Scientist: The target is a DUF2188 domain-containing protein from an unclassified Rhodanobacter.

Target sequence: MSVVFTIKEESNGLWGVYRDCELLIKQLTAAAAIKDGRELARLIHGQSGEAVTVALETPYSSILLARYAKPAPMLKLVAA

Starting antibody Fv, numbered sequentially along each chain: VH: QVQLQESGPGLVAPSQSLSITCTVSGFSLTSYDINWVRQPPGKGLEWLGMILVRRITLYNSALKSRLSISKDNSKSQVFLKMNSLHTDDTARYYCARYEDYGLGYWGQGTTLTVSS VL: DIVLTQSPASLSASVGETVTITCRASGNIGNALAWYQQKQGKSPQLLVYYASNLADGVPSRFSGSGSGTQYSLKINSLQPEDFGSYYCQHSYNFTFTFGGGTKLEIK

Structure prediction before any mutation:
């Protein structure tokens, strides 16, 4: 399952984080939206191992910011 | 060595508020997400929510209106707050470290009893 | 929210037998499924992630399988230390959901 997070400016000059057209976080600065979008993408990628893409959407283009495609690290057991 | 330890009030009256602290050691809260899970006596596990490294919080939708998770990175502490307690909130409460694909390190849990 | 239905709710088996526990999701979860073991009086421990990957230190007699909405945990050659409760868990739409659990009792 491929997942796309979109960082997009709202009509009020603040930014939002979307997943598949669903607004998840709103009223952010651009920098905060990029950082929070990458954080959520990391979480989703870690849960399934599926590829996750973060894109900046402007009126003119869609710009790739990050892609998470590596398998998550293996769980380490506590040493006795 | 990674450790998580929950501490809370033990006994609380209905309608009051709960505050439980998860104290972590062996790792930094700036690097790992922390989850809260509870287990009523004789019943199964119920996920409550999590706090991400950047303090984004996610909650069980059925409990969201009553829950608040926060943390203090410098004290290595994560806090679970729950308002408007019912007797149904009686459970063992765990904190657990998220390993990017599962909950690999758990505290021993702390029991909360909600009783008048 | 996606609901996980585990079956059976309880199970008795003898040492050396093979048992299978199932977890059915109410919607496709894309292999974002984990299994946990909880022994009596202890905290849960992760057994399987991504539906089929064994966590470090988990004996090879455990195996996970499935995709989409149907998942299974299989325990070959059951040992006395395997008794306890088993839970499946998924993540979808930023929630984690546990199944209702399966209690495994050794005869």
């Amino acid at each position: 399952m491929s997942v796309v997070f979109t960082i997009k400016e709202e009509s009020n000059g603040l930014w939002g984080v979307y997943r598949d057209c669903e607004l998840l976080i709103k009223q952010l600065t651009a920098a905060a939206a990029i950082k929070d979008g990458r954080e959520l993408a990391r979480l989703i990628h870690g849960q399934s191992g599926e590829a996750v893409t973060v894109a900046l959407e402007t009126p003119y283009s869609s710009i790739l910011l990050a892609r998470y495609a590596k398998p998550a690290p293996m769980l380490k057991l506590v040493a006795a | 060595q990674v450790q998580l330890q929950e501490s809370g009030p033990g006994l609380v009256a209905p309608s009051q508020s709960l505050s439980i602290t998860c104290t972590v050691s062996g790792f930094s809260l700036t690097s790992y997400d922390i989850n809260w899970v509870r287990q009523p006596p004789g019943k199964g596990l119920e996920w409550l929510g999590m706090i991400l490294v950047r303090r984004i919080t996610l909650y069980n939708s059925a409990l969201k209106s009553r829950l608040s998770i926060s943390k203090d990175n410098s004290k290595s502490q994560v806090f679970l707050k729950m308002n408007s307690l019912h007797t149904d909130d009686t459970a063992r409460y765990y904190c657990a470290r998220y390993e990017d694909y599962g909950l690999g390190y758990w505290g021993q849990g702390t029991t909360l009893t909600v009783s008048s | 929210d996606i609901v996980l239905t585990q079956s059976p709710a309880s199970l008795s088996a003898s040492v050396g037998e093979t048992v299978t526990i199932t977890c059915r999701a109410s919607g496709n979860i894309g292999n974002a499924l984990a299994w946990y073991q909880q022994k009596q009086g202890k905290s849960p421990q992760l057994l399987v992630y991504y539906a089929s990957n064994l966590a470090d230190g988990v004996p090879s007699r455990f195996s996970g399988s499935g995709s989409g909405t149907q998942y299974s945990l299989k325990i070959n050659s059951l040992q006395p230390e395997d008794f306890g409760s088993y839970y499946c868990q998924h993540s979808y739409n930023f929630t984690f959901t546990f199944g209702g659990g399966t209690k495994l009792e050794i005869k």

All structures and changes in binding here come from computation, not measurement.

What does VH L52->Y do?

Colleague: Predicted binding is far weaker. The leucine in CDR-H2 rests against target E39 and L43, whereas the tyrosine mutant has no reliably modelled pose. The ring may be too bulky to fit against this helix.

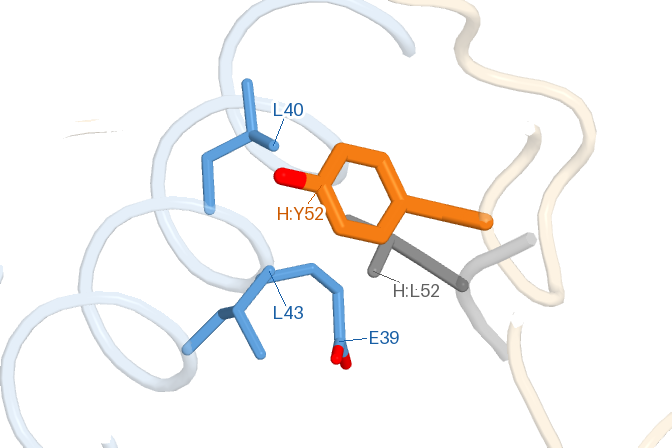
VH L52->Y near target E39, L40 and L43, with the old side chain gray, the new one orange and target residues blue. Here and below, any dashes link polar atoms that lie close in one sampled model; only those that persist from model to model count as bonds in the text.

Scientist: What about VH M50->F / VL A32->R?

Colleague: Computed binding goes down sharply, and again the pose is uncertain. VH M50 normally lies against target L43, and VL A32 against target S48. Crowding is plausible at either site, but neither replacement can be singled out.

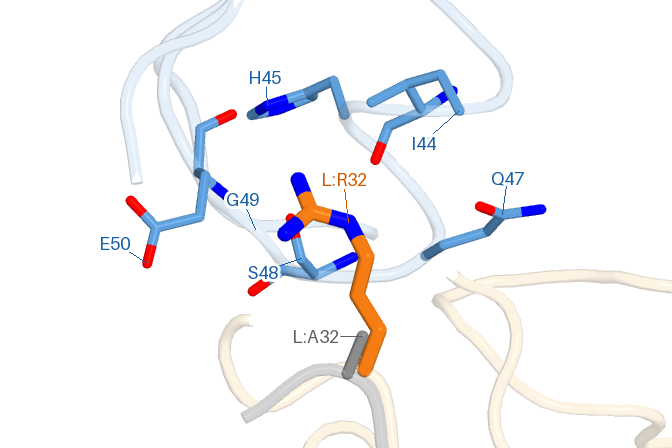
VL A32->R, overlaid on the baseline pose, near target Q47, S48 and E50.

Scientist: And VL S91->G, in CDR-L3?

Colleague: It is predicted to stabilize the complex and becomes the baseline. Serine sits against target Q47, while glycine only grazes it, and VH I56 loses touch with target E39. Lost contacts don't explain a gain, though glycine may let the loop settle around Q47.

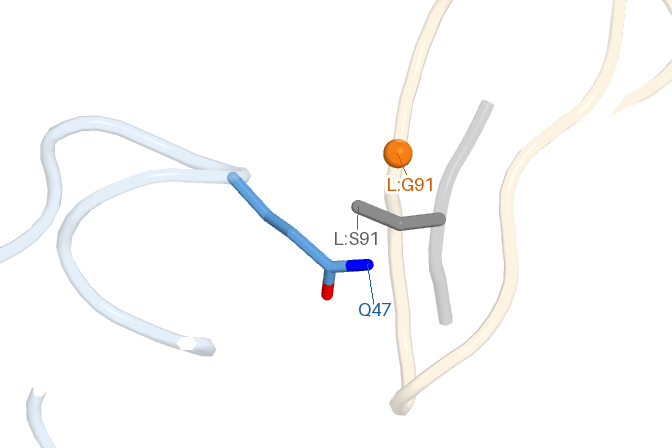
VL S91->G beside target Q47.

Scientist: From there, how does VL A32->G / G91->Y fare?

Colleague: Predicted binding is weaker. The tyrosine presses against target Q47, but VL position 32 gives up target S48 and only brushes Q47. The added ring, the missing methyl group or both could be responsible.

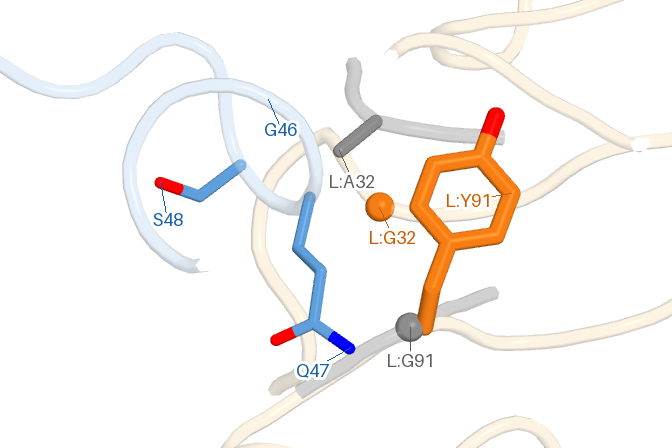
VL A32->G / G91->Y near target G46, Q47 and S48.

Scientist: What happens with VL N93->A?

Colleague: Computed binding goes down. This CDR-L3 asparagine hydrogen-bonds to target R19, which alanine's side chain cannot do. VH D33 and D100 also lose their salt bridges to target R42, so a polar partner for R19 may help position the whole antibody.

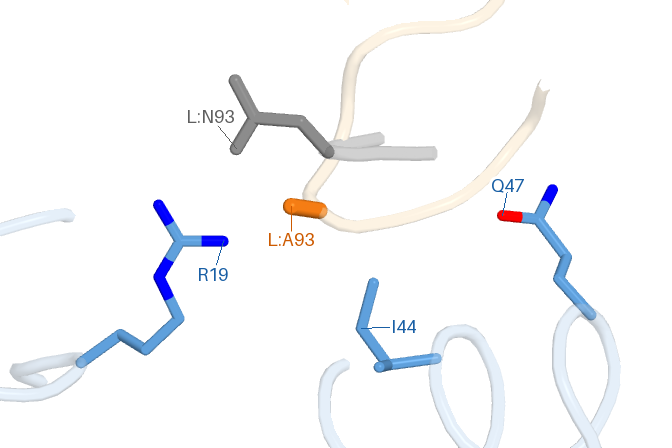
VL N93->A near target R19, I44 and Q47.

Scientist: How about VH L52->M / VL G91->S?

Colleague: The pair is predicted to destabilize the complex. Methionine keeps target E39 and L43 and reaches L40, but VH D33 loses its salt bridge to target R42. Serine returns to target Q47, undoing the earlier gain, so methionine need not be at fault.

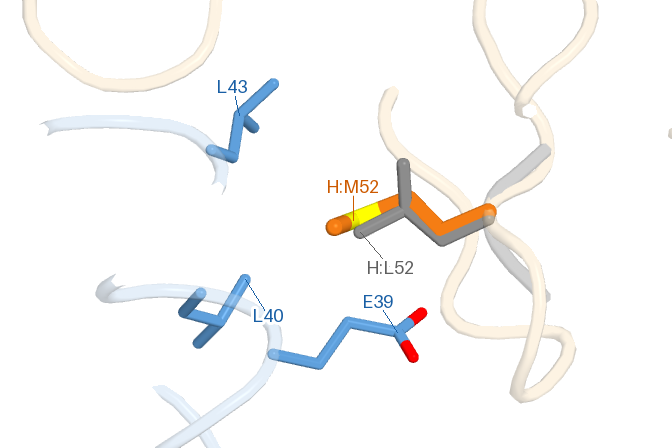
VH L52->M beside target E39, L40 and L43.

Scientist: And VL Y50->K, in CDR-L2?

Colleague: Predicted binding is weaker. The tyrosine hydrogen-bonds to the backbone of target G46, while lysine lies against target S48 instead. A flexible charged chain seems a poor substitute for that bond at the helix's end.

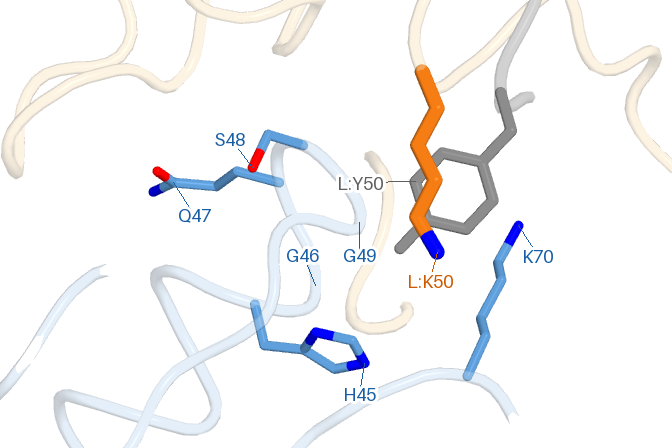
VL Y50->K near target G46, S48 and K70.

Scientist: What comes of VL G91->L / T95->I?

Colleague: Computed binding drops. A backbone hydrogen bond to target Q47 appears at VL position 91 but vanishes at 95, and VH M50 loses target L43. The larger side chains may shift CDR-L3, though their effects can't be separated.

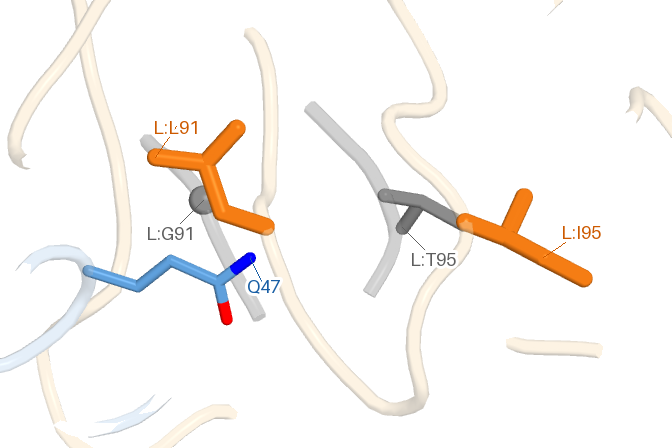
VL G91->L / T95->I around target Q47.

Scientist: What about VH V53->P / D100->Y?

Colleague: Predicted binding is stronger, and both enter the baseline. Proline nestles against target E39, which valine only skimmed, and may stiffen CDR-H2. In CDR-H3, tyrosine gives up aspartate's salt bridge to target R42 and just brushes target G46. VH D33 also no longer sits close to the like charge of E39. Either replacement could be driving the gain.

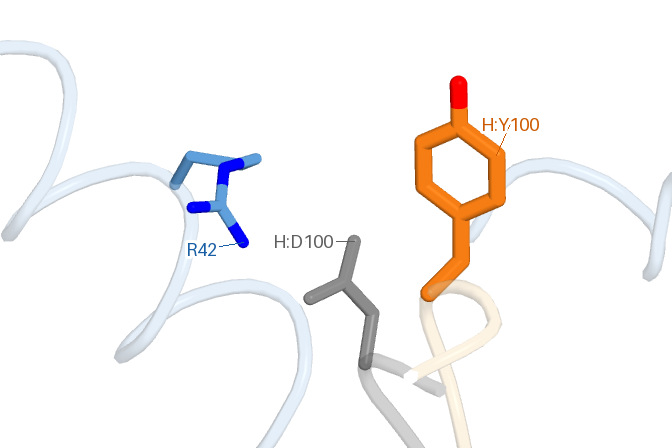
VH D100->Y beside target R42.

Scientist: And VH Y101->R / VL G91->V?

Colleague: Computed binding stays about level, so the baseline stands. Unlike the tyrosine, arginine engages the target, hydrogen-bonding to the backbone of G46 and Q47, and valine's backbone bonds to Q47. But the pose shifts: VH M50 and L52 leave target L43, and VL Y50 loses its bond to G46. Gains and losses appear to cancel.

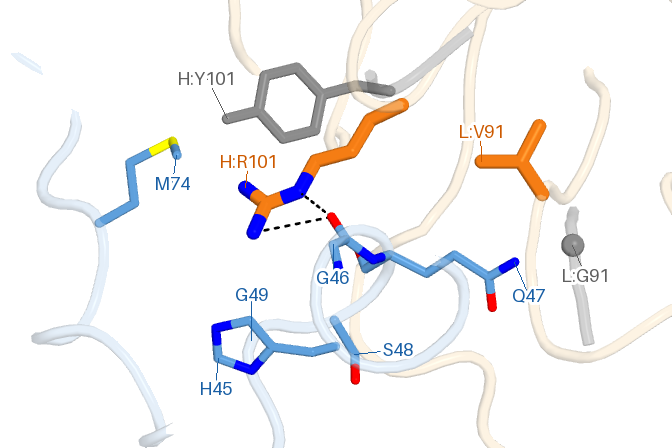
VH Y101->R / VL G91->V near target G46 and Q47, with the baseline overlaid on the new pose.

Scientist: Does VL N31->D change anything?

Colleague: Predicted binding is essentially unchanged, and asparagine stays. It has no persistent target contact, and aspartate merely brushes target S48, suggesting this CDR-L1 position is peripheral.

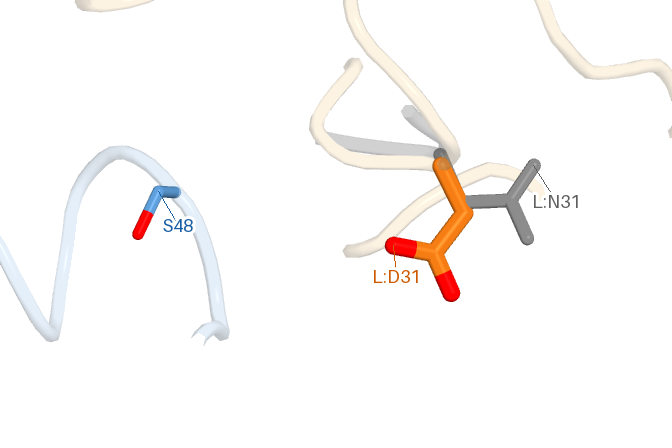
VL N31->D near target S48.

Scientist: How does VH Y32->L / VL F96->Y do?

Colleague: Computed binding hardly moves, and neither is kept. VH position 32 has no lasting hold on the target either way. Both rings at VL 96 lie against target L43 and Q47, so the hydroxyl seems to add little.

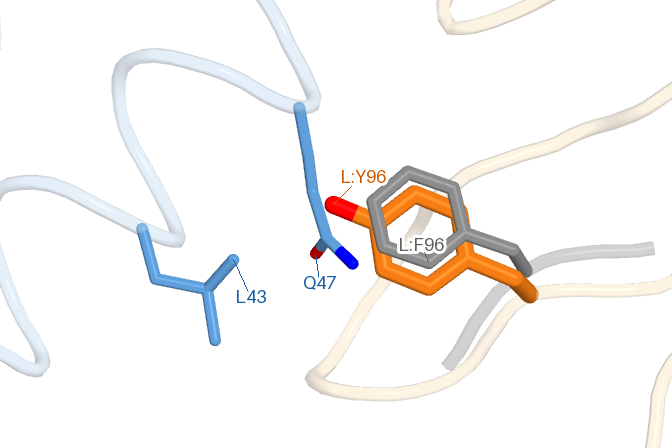
VL F96->Y beside target L43 and Q47.

Scientist: What about VH D33->S / P53->G?

Colleague: This mutant is predicted to destabilize the complex severely and has no dependable pose. It removes the carboxylate that pairs with target R42 and the ring that meets target E39. Lost attraction, a looser CDR-H2 or both could explain it.

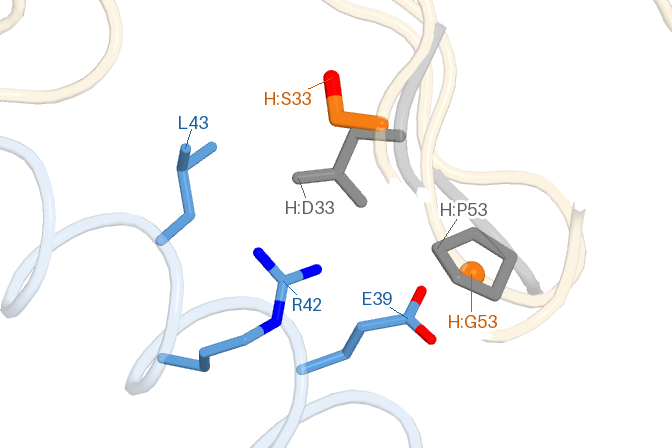
VH D33->S / P53->G, overlaid on the baseline pose, near target E39, R42 and L43.

Scientist: And VH R54->E / VL Y50->N?

Colleague: Predicted binding is much weaker. Glutamate keeps the backbone hydrogen bond to target E39 but loses arginine's salt bridge to target D36, putting negative charge by an acidic patch. Asparagine bonds to the backbone of target G46 and Q47, yet lacks the ring that covered G46 and G49. The charge reversal is a likely culprit, but it isn't isolated.

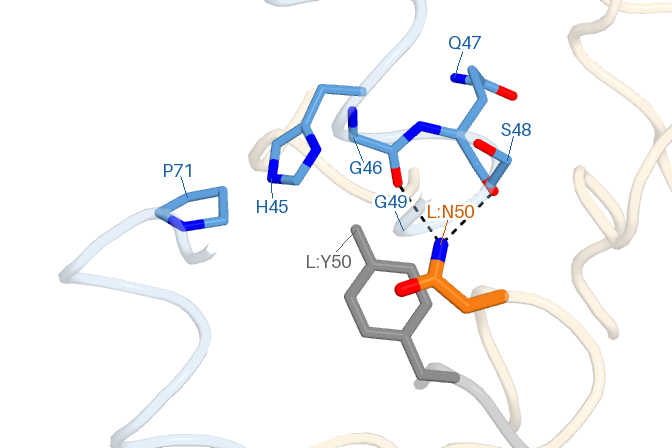
VL Y50->N near target G46, Q47, S48 and G49.

Scientist: What does VL Y92->Q / N93->D do?

Colleague: Computed binding goes up, making this the baseline, even though VH L52 loses target L43. Aspartate turns the hydrogen bond with target R19 into a salt bridge and keeps the backbone bond to target Q47. VL position 92 only grazes Q47 before and after. That points to the charge pair, although glutamine may contribute.

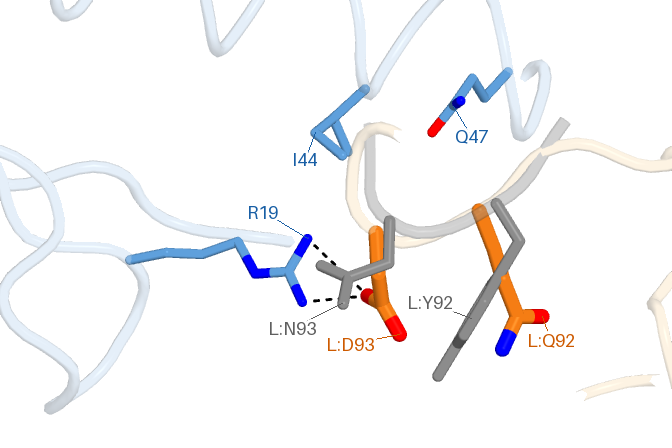
VL Y92->Q / N93->D near target R19, I44 and Q47.

Scientist: How about VL G30->S / Y50->H?

Colleague: They are predicted to destabilize the complex. Serine adds only glancing contact with target S48 and E50. Histidine retains the bond to target G46 but loses G49, and VH Y100 slips off target K70. Tyrosine's larger ring may matter, though serine could share the blame.

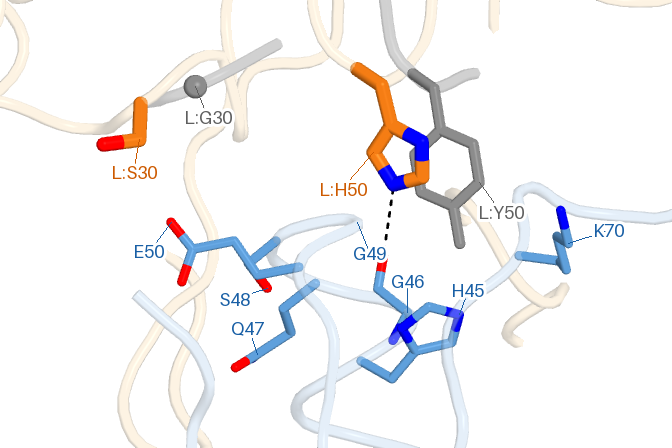
VL G30->S / Y50->H near target G46, S48, G49 and E50.

Scientist: And VH Y100->F / VL N53->H?

Colleague: Predicted binding is about the same, so the baseline holds. In it, VH Y100 now hydrogen-bonds to target H45 and lies against H45 and K70. Phenylalanine loses the bond and K70 but meets target H45, G46 and P71, while histidine loses asparagine's contact with target P73. Ring packing may matter more than the hydroxyl.

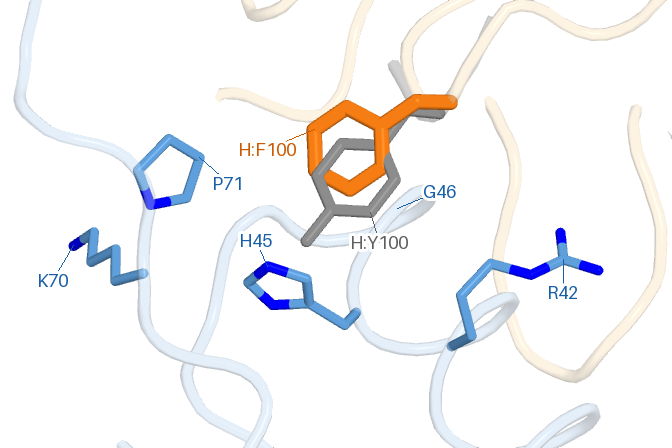
VH Y100->F near target H45, G46, K70 and P71.

Scientist: What happens with VH Y98->H?

Colleague: Computed binding goes down. This CDR-H3 tyrosine leans on target L43 and hydrogen-bonds to the backbone of target Q47. Histidine, probably too short for either job, scarcely reaches L43 and loses the bond. VH Y100 also parts from target K70.

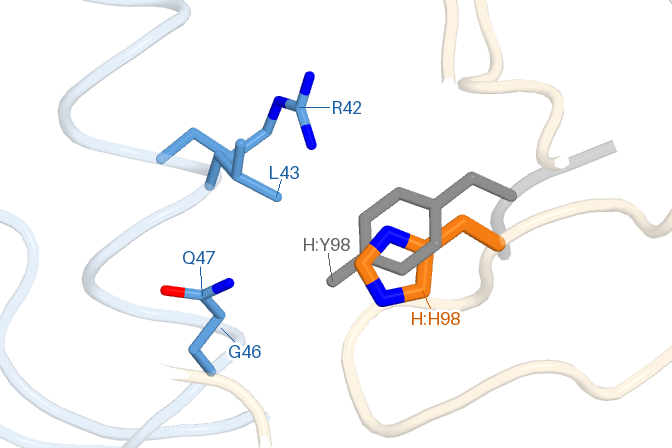
VH Y98->H near target L43, G46 and Q47.

Scientist: Which design is best overall?

Colleague: The one carrying VH V53->P / D100->Y and VL S91->G / Y92->Q / N93->D. Its predicted binding is far stronger than the starting antibody's, and its interface is modelled with confidence.

Its sequence is: VH: QVQLQESGPGLVAPSQSLSITCTVSGFSLTSYDINWVRQPPGKGLEWLGMILPRRITLYNSALKSRLSISKDNSKSQVFLKMNSLHTDDTARYYCARYEYYGLGYWGQGTTLTVSS VL: DIVLTQSPASLSASVGETVTITCRASGNIGNALAWYQQKQGKSPQLLVYYASNLADGVPSRFSGSGSGTQYSLKINSLQPEDFGSYYCQHGQDFTFTFGGGTKLEIK

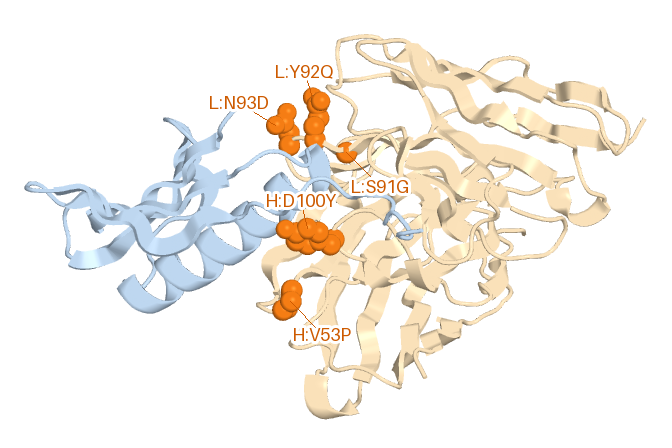
The whole final complex, with the target pale blue, the antibody pale orange and side chains that differ from the start as orange spheres.

Scientist: So what does this target want from a binder?

Colleague: The predictions favor nonpolar cover around target L40, L43 and I44, supplied by VH M50, I56 and Y98 and VL F94 and F96, with VL F94 also reaching target F5 and L24. Around that, they favor complementary charges: VH D33 for target R42, VH R54 for target D36 and VL D93 for target R19.

At the helix's end, they favor tyrosines at VL 50 and VH 98, bonding to the backbone of target G46 and Q47, while the backbone of VL 93 to 95 also holds Q47. The best design has glycine at VL 91, an aromatic ring at VH 100 against target H45, and leucine and proline at VH 52 and 53 against target E39.

They argue against tyrosine at VH 52, alanine at VL 93, lysine at VL 50 and histidine at VH 98. Paired replacements suggest, less firmly, avoiding bulk at VH 50 or VL 32, charge reversal at VH 54, and loss of the acid at VH 33 or the proline at VH 53.